Fitting a nanobody to Bacillus anthracis pXO2-32

How does a binder cover a greasy patch while satisfying the polar groups around it? On pXO2-32, an uncharacterized Bacillus anthracis protein, the site consists of strands bearing aromatic and aliphatic side chains, bordered by loops with lysines, aspartates and amides.

Target sequence: CGGSSVPYKKDDTYKDSKDNFITITAENEWRVKGSQNSEANYKVESTEYKGDSHSVVAISVKEKINGSDPLLVVNDYHYYILSPRENGFSLTPIGTSHPNSAQWKEFQEGFKGANDKEEFLKKEVANVNKQNIFKKTN

Starting nanobody: AVQLQASGGGFVQPGGSLRLSCAASGFTFSNYIMGWFRQAPGKEREFVSAIPWSRGSTYYADSVKGRFTISRDNSKNTVYLQMNSLRAEDTATYYCAAEYFGLFSSLSSSDYDYWGQGTQVTVSS

Here is the predicted structure of the unmutated complex.
Amino acid sequence: CGGSSVPYKKDDTYKDSKDNFITITAENEWRVKGSQNSEANYKVESTEYKGDSHSVVAISVKEKINGSDPLLVVNDYHYYILSPRENGFSLTPIGTSHPNSAQWKEFQEGFKGANDKEEFLKKEVANVNKQNIFKKTN
Amino acid sequence: AVQLQASGGGFVQPGGSLRLSCAASGFTFSNYIMGWFRQAPGKEREFVSAIPWSRGSTYYADSVKGRFTISRDNSKNTVYLQMNSLRAEDTATYYCAAEYFGLFSSLSSSDYDYWGQGTQVTVSS
């Protein structure tokens, strides 16, 4: 079951409640516009950590376009569970961006040991205090 | 419950130094952007400094660059603001804040999810 839930129709645009915008610019690339005119291109890469509808993606900055974004740091990778939502998706952070992160390693071991990968991912999403939901705007 | 407890404020003469601390609990500290904001009486809350999850990524308002240094200790769930060369215009209540989702940077107070109660800094001769 290799289905993907990653939204990748070119030019589709999504917005969260904080006015962060994601525009799909290529199969694995997002144009991201945040508050105060911060803007950058991000790479969004699939990982082996997938369930039926939930999947882990690795997100990194490809290039800065505009603004003074303190999170536009080259060589940082952020891992998120990409979850389907009505008319959109949500991103749930898993841990720190560094490959040696204890949180990321613990996630990897838990995922590999889980009998039901999709339920493991759903539980991880339910475990956060807050979810960031992006809804299609166009 | 999420708590952010800021401390370290006080009275200091111009040119002096203070170190603020903000102890956090109730969330996975290492996954949050930590920021400092300040508000003087009769003024809007303004951005001072932010430090994301990773090392080496720090941001400062132009008015404090070169004088203030933000740092964090994830093992103690604490963020710090070292304030040097203090001026009368630095007088304000300083608030620490946390932003849950750090994919997108933010300098706006409206984007931060959790706030501390603040600590008063007064710079006067």

Residues are numbered sequentially along each chain, not by an antibody scheme. All structures and outcomes here are computed predictions, untested by experiment. Each round edits the parent, meaning the best design so far, in its binding loops: CDR1, CDR2 and CDR3.

Round 1. The binder takes leucine in place of Ser30 (CDR1), glutamine in place of Tyr59 (CDR2) and histidine in place of Ser105 (CDR3). Predicted binding is about the same, and the parent stays. The serines' hydrogen bonds to target Gln103 and Asp69 give way to packing contacts, while the glutamine still touches target Pro70 and bonds to Ser68. These trades may cancel.

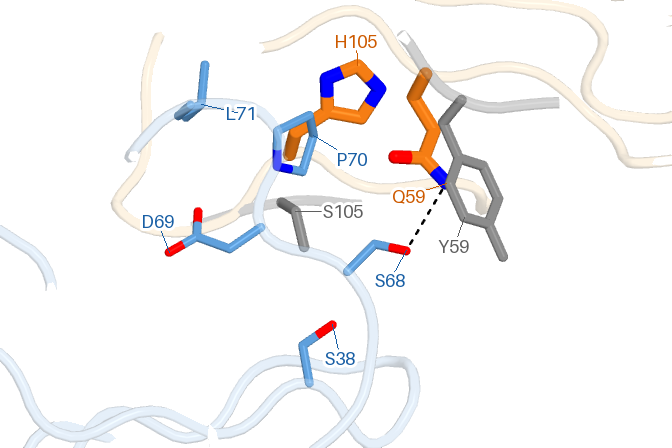
Glutamine in place of Tyr59 and histidine in place of Ser105, with old side chains gray, new ones orange, and target residues including Ser68, Asp69 and Pro70 blue. Here and below, any dashes link polar atoms that lie close in one sampled model; only those that persist from model to model count as bonds in the text.

Round 2. Glutamine in place of Asn31 in CDR1 is computed to be unfavorable and is dropped. The asparagine only grazes target Gly95, and the longer amide yields no reliable pose, so contacts cannot explain the loss.

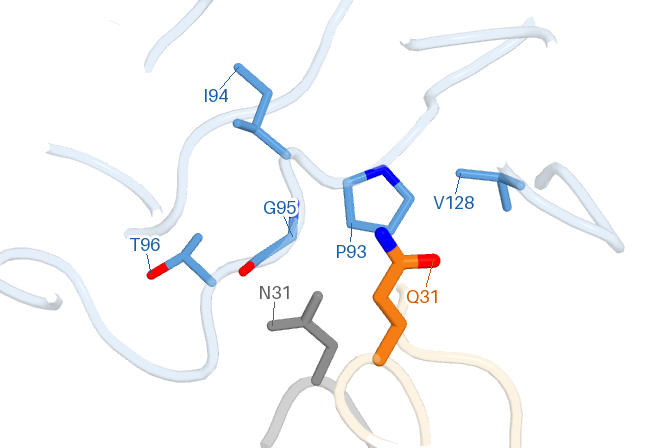
Glutamine in place of Asn31, near target Pro93, Gly95 and Thr96.

Round 3. Glutamine in place of Asp111 in CDR3 is predicted to boost binding slightly, giving a new parent. The backbone hydrogen bond to target Lys18 survives, while the bond to target Ser35 goes. The glutamine also lies against Lys18 and bonds to its backbone and to target Asn20. A longer side chain that both donates and accepts hydrogen bonds probably suits this polar edge.

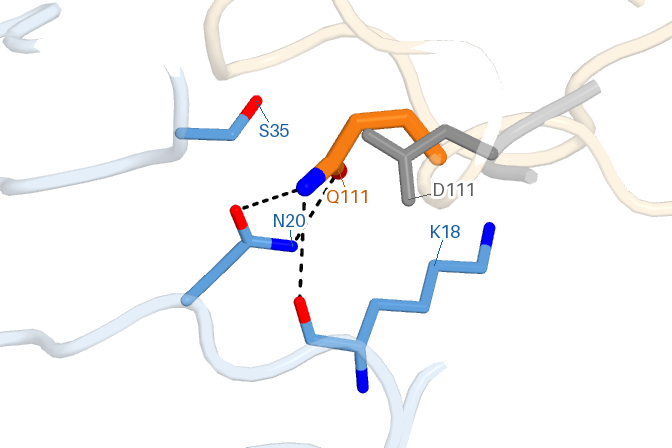
Glutamine in place of Asp111, with target Lys18, Asn20 and Ser35.

Round 4. Glutamate in place of Ser105 in CDR3 comes out level in the prediction and is not kept. Where the serine now makes only faint contact, glutamate hydrogen-bonds to target Ser35 and the Gln36 backbone. However, the pose shifts and binder Arg55 leaves target His98, possibly offsetting the gain.

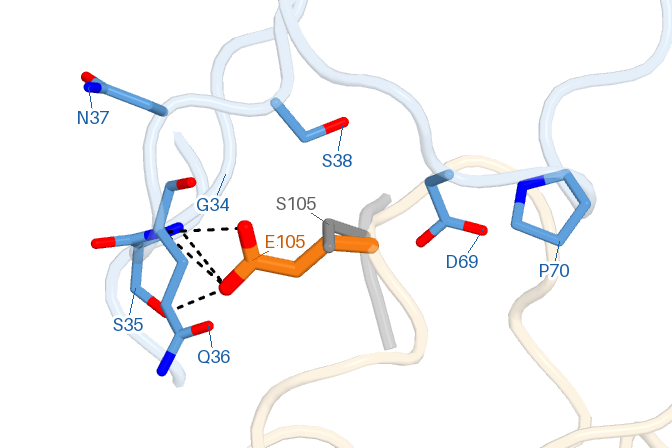
Glutamate in place of Ser105, with target Gly34, Ser35, Gln36 and Ser38.

Round 5. CDR3 receives tryptophan in place of Tyr100, valine in place of Leu103 and tyrosine in place of Ser110. The modelled interface deteriorates, so the parent stands. In a shifted pose, tryptophan lacks the old hydrogen bond to the target's Lys130 backbone, and the shorter valine loses target Tyr42. The new tyrosine bonds to target Asp19, apparently without compensating. No single edit can be blamed.

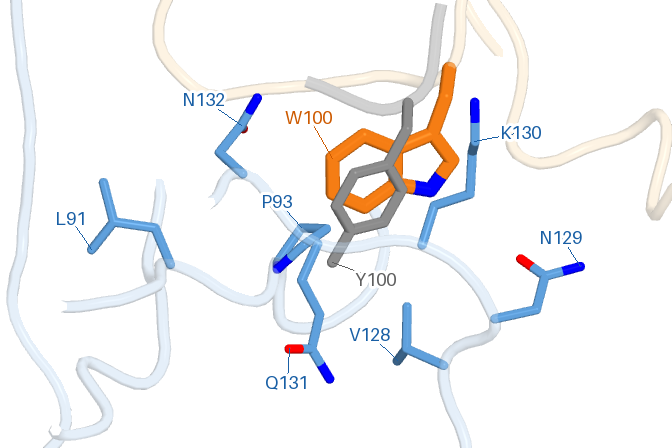
Tryptophan in place of Tyr100, with target Pro93, Val128 and Lys130.

Round 6. With phenylalanine in place of Trp53 (CDR2) and serine in place of Phe101 (CDR3), predicted binding hardly changes, and neither is retained. The smaller ring at 53 keeps target His78 and exchanges Tyr80 for Thr96. Serine gives up packing against target Tyr80, Leu91, Asn132 and Phe134, but hydrogen bonds to Tyr80 and Asn132 may make up for it.

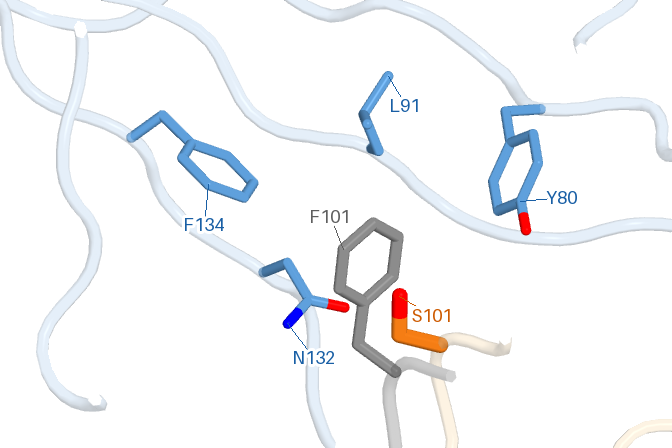
Serine in place of Phe101, with target Tyr80, Leu91, Asn132 and Phe134.

Round 7. Isoleucine in place of Leu103 in CDR3 is computed to be neutral, leaving the parent unchanged. Although the pose moves, isoleucine nestles against the same target residues, Tyr42, Ile59 and Tyr80, and also reaches Trp30. This hydrophobic patch seems to accept either isomer.

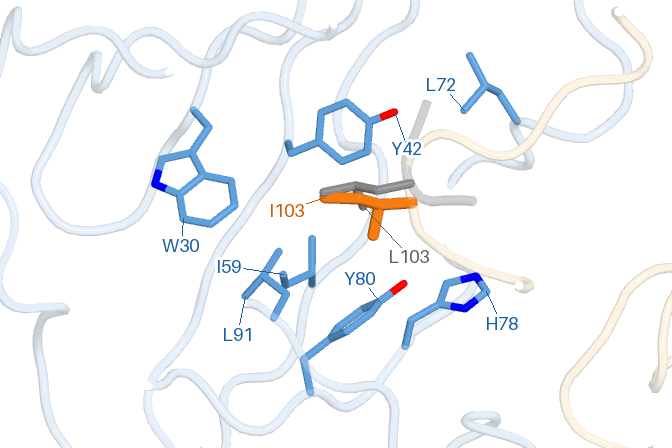
Isoleucine in place of Leu103, with target Trp30, Tyr42, Ile59 and Tyr80.

Round 8. The edits are asparagine in place of Trp53 (CDR2), plus valine in place of Phe101 and tyrosine in place of Gly102 (CDR3). Predicted binding is weaker, and all are discarded. The pose shifts, and the smaller residues at 53 and 101 scarcely reach the target, whereas both original rings leaned on its Tyr80. The tyrosine's new hydrogen bond to target Asp16 may be too little in return, though the edits' effects cannot be separated.

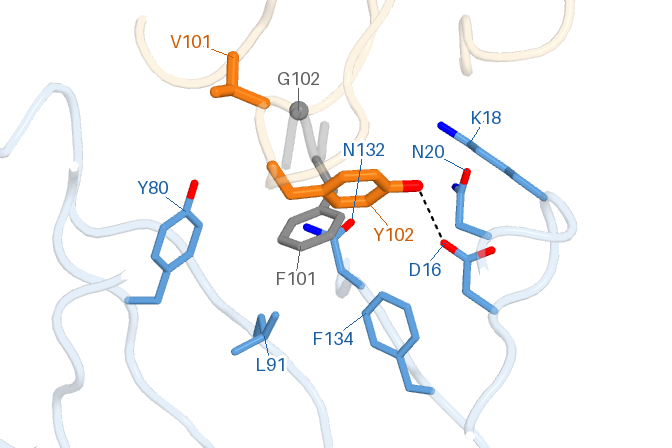
Valine in place of Phe101 and tyrosine in place of Gly102, with target Asp16, Tyr80 and Asn132.

Round 9. Phenylalanine in place of Ile33 (CDR1) and tyrosine in place of Thr58 (CDR2) tie with the parent in the prediction and are set aside. Position 33 touches target Leu71 either way, and position 58 has no lasting contact before or after. The extra bulk appears to find little new surface.

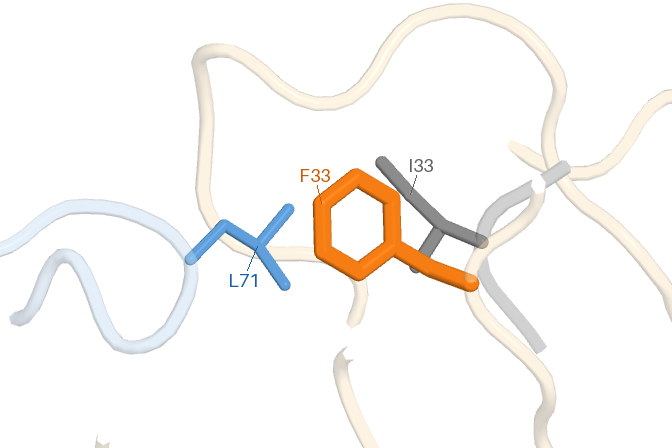
Phenylalanine in place of Ile33, beside target Leu71.

Round 10. CDR3 takes threonine in place of Leu103, alanine in place of Ser108 and arginine in place of Gln111. This design comes out behind in the prediction and is dropped. In the parent, the leucine covers target Tyr42, Ile59 and Tyr80, the serine makes marginal contact, and the glutamine bonds to target Lys18 and Asn20. The variant cannot be placed with confidence, so the cause remains open.

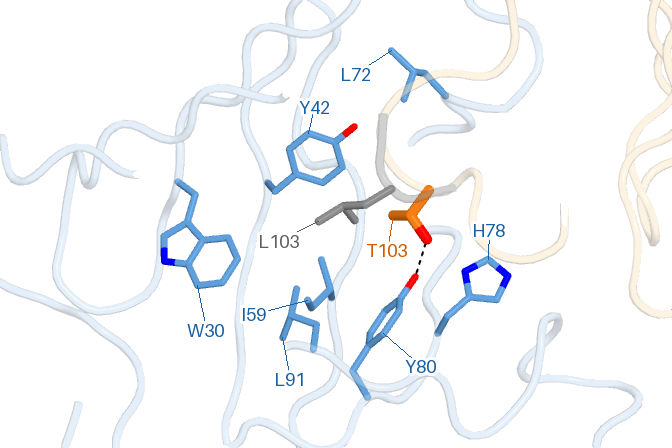
Threonine in place of Leu103, with target Tyr42, Ile59 and Tyr80.

Round 11. Isoleucine in place of Tyr59 (CDR2) and asparagine in place of Leu103 (CDR3) leave predicted binding much as it was, so the parent remains. The isoleucine preserves contact with target Pro70. The polar asparagine leaves the hydrophobic patch and bonds to target Lys18 as the pose shifts. Fresh contacts, such as binder Trp53 against target Leu71, may cushion that departure.

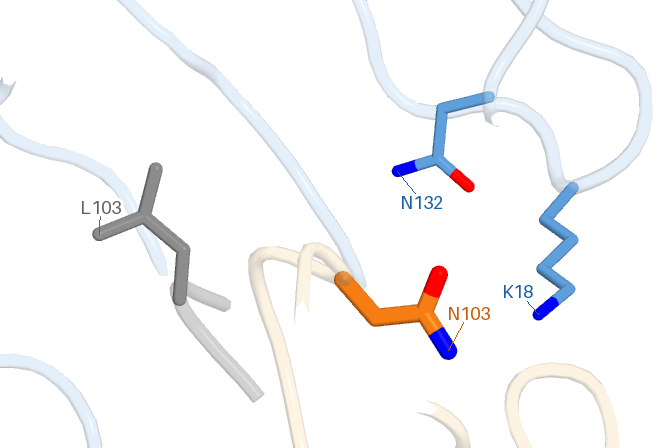
Asparagine in place of Leu103, with the old binder laid onto the new pose near target Lys18 and Asn132.

Round 12. CDR2 gets valine in place of Pro52 and threonine in place of Arg55. Predicted binding is far stronger, and this becomes the parent. Locally, contact actually shrinks: valine only brushes target Leu71, where proline rested, and threonine lacks arginine's hydrogen bond and packing with target His98. The benefit may come from the shifted pose, in which binder Asn31 bonds to target Gln103, the binder's Leu103 backbone bonds to target Tyr80, and binder Phe104 meets target Leu91. Neither edit can take sole credit.

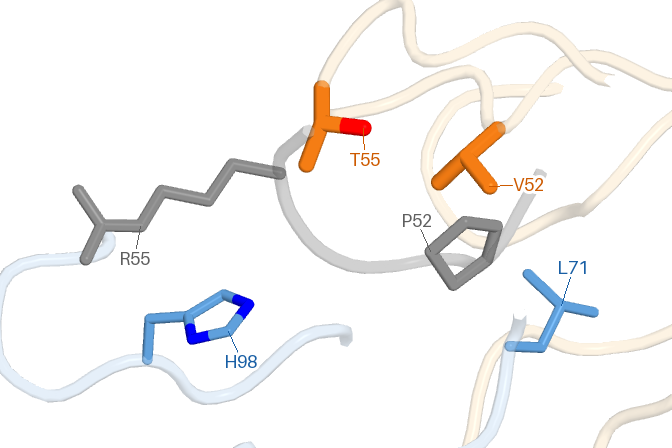
Valine in place of Pro52 and threonine in place of Arg55, with target Leu71 and His98.

Round 13. With isoleucine in place of Leu103 and arginine in place of Gln111, both in CDR3, the modelled interface holds steady and the parent is kept. Isoleucine has leucine's packing partners, though the backbone bond to target Tyr42 goes. Arginine repeats glutamine's bonds to the target's Lys18 backbone and Asn20, with less Lys18 contact otherwise. Both look like near-equivalent swaps.

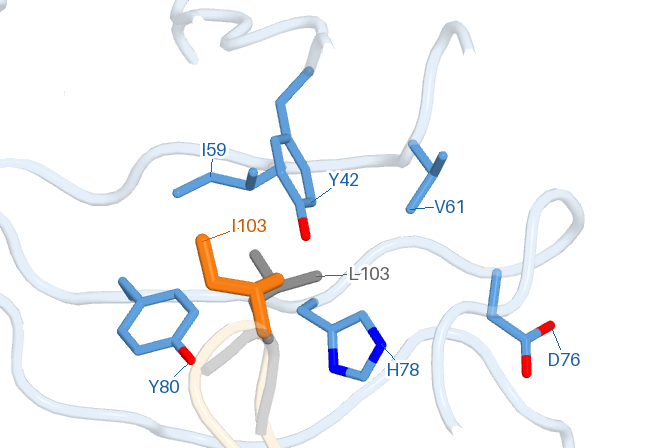
Isoleucine in place of Leu103, with target Tyr42, Ile59, His78 and Tyr80.

Round 14. Arginine in place of Thr55 (CDR2) and arginine in place of Gln111 (CDR3) are predicted to diminish binding and are not adopted. Unlike the unengaged threonine, Arg55 forms a salt bridge with target Asp76, and Arg111 keeps the bond to target Asn20. Yet binder Phe104 loses target Ile22, and binder Leu107 loses target Pro70. Rounds 12 and 13 cast suspicion on Arg55 without isolating it.

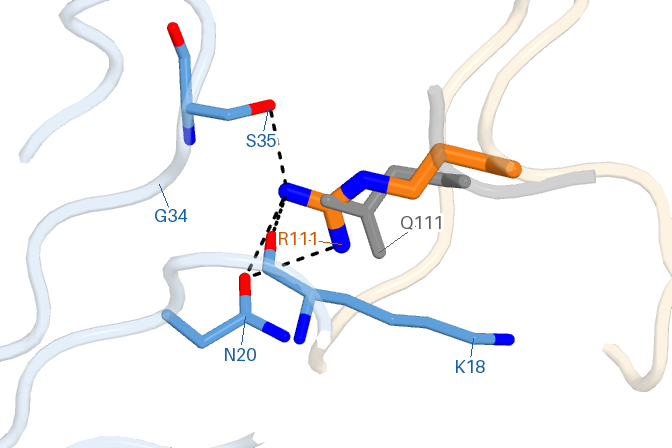
Arginine in place of Gln111, with target Lys18, Asn20 and Ser35.

Round 15. CDR3 takes tyrosine in place of Phe101, isoleucine in place of Leu103 and arginine in place of Gln111. The modelled interface improves slightly, and all three are kept. In this parent, Phe101 only skims target Asp76, His78 and Thr96. Tyrosine, with its added hydroxyl, hydrogen-bonds to Asp76 and settles against the other two. The remaining edits largely preserve their contacts and were neutral together in round 13, so tyrosine is the likely source of the gain.

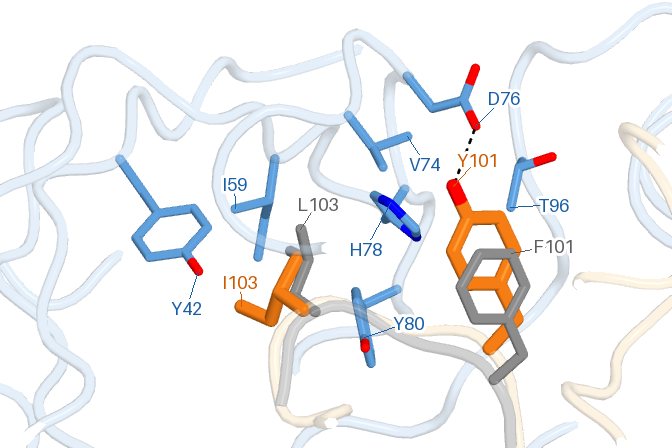
Tyrosine in place of Phe101 and isoleucine in place of Leu103, with target Tyr42, Asp76, His78, Tyr80 and Thr96.

The best design overall comes from round 15 and carries Val52, Thr55, Tyr101, Ile103 and Arg111. It comes out far ahead of the start in the prediction, with moderate confidence in its modelled interface.

Final nanobody: AVQLQASGGGFVQPGGSLRLSCAASGFTFSNYIMGWFRQAPGKEREFVSAIVWSTGSTYYADSVKGRFTISRDNSKNTVYLQMNSLRAEDTATYYCAAEYYGIFSSLSSSRYDYWGQGTQVTVSS

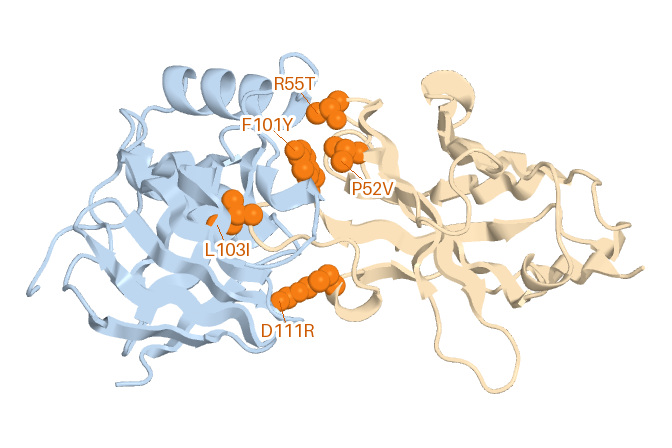
The whole final complex, with the target pale blue, the binder pale orange and side chains that differ from the start as orange spheres.

The predictions favor an interface carried mainly by CDR3. At its center, leucine or isoleucine at binder position 103 covers target Tyr42, Ile59, His78 and Tyr80, while the unedited binder Phe104 lies against target Val32, Leu91 and Phe134. Around them, polar partners are favored: tyrosine at 101 for target Asp76, and a long hydrogen-bond donor, glutamine or arginine, at 111 for the target's Lys18 backbone and Asn20. Binder Tyr100 rests on target Pro93 and Lys130, and binder Asp113 pairs with target Lys18 and Lys130. Binder Ile33, Tyr59 and Leu107 cover target Pro70 and Leu71 between them.

The largest predicted gain comes from valine at 52 together with threonine at 55, probably through how the whole binder sits. The predictions argue against glutamine at 31. More tentatively, since these came in combinations, they disfavor arginine at 55, valine or threonine at 103, and removing the rings at both 53 and 101.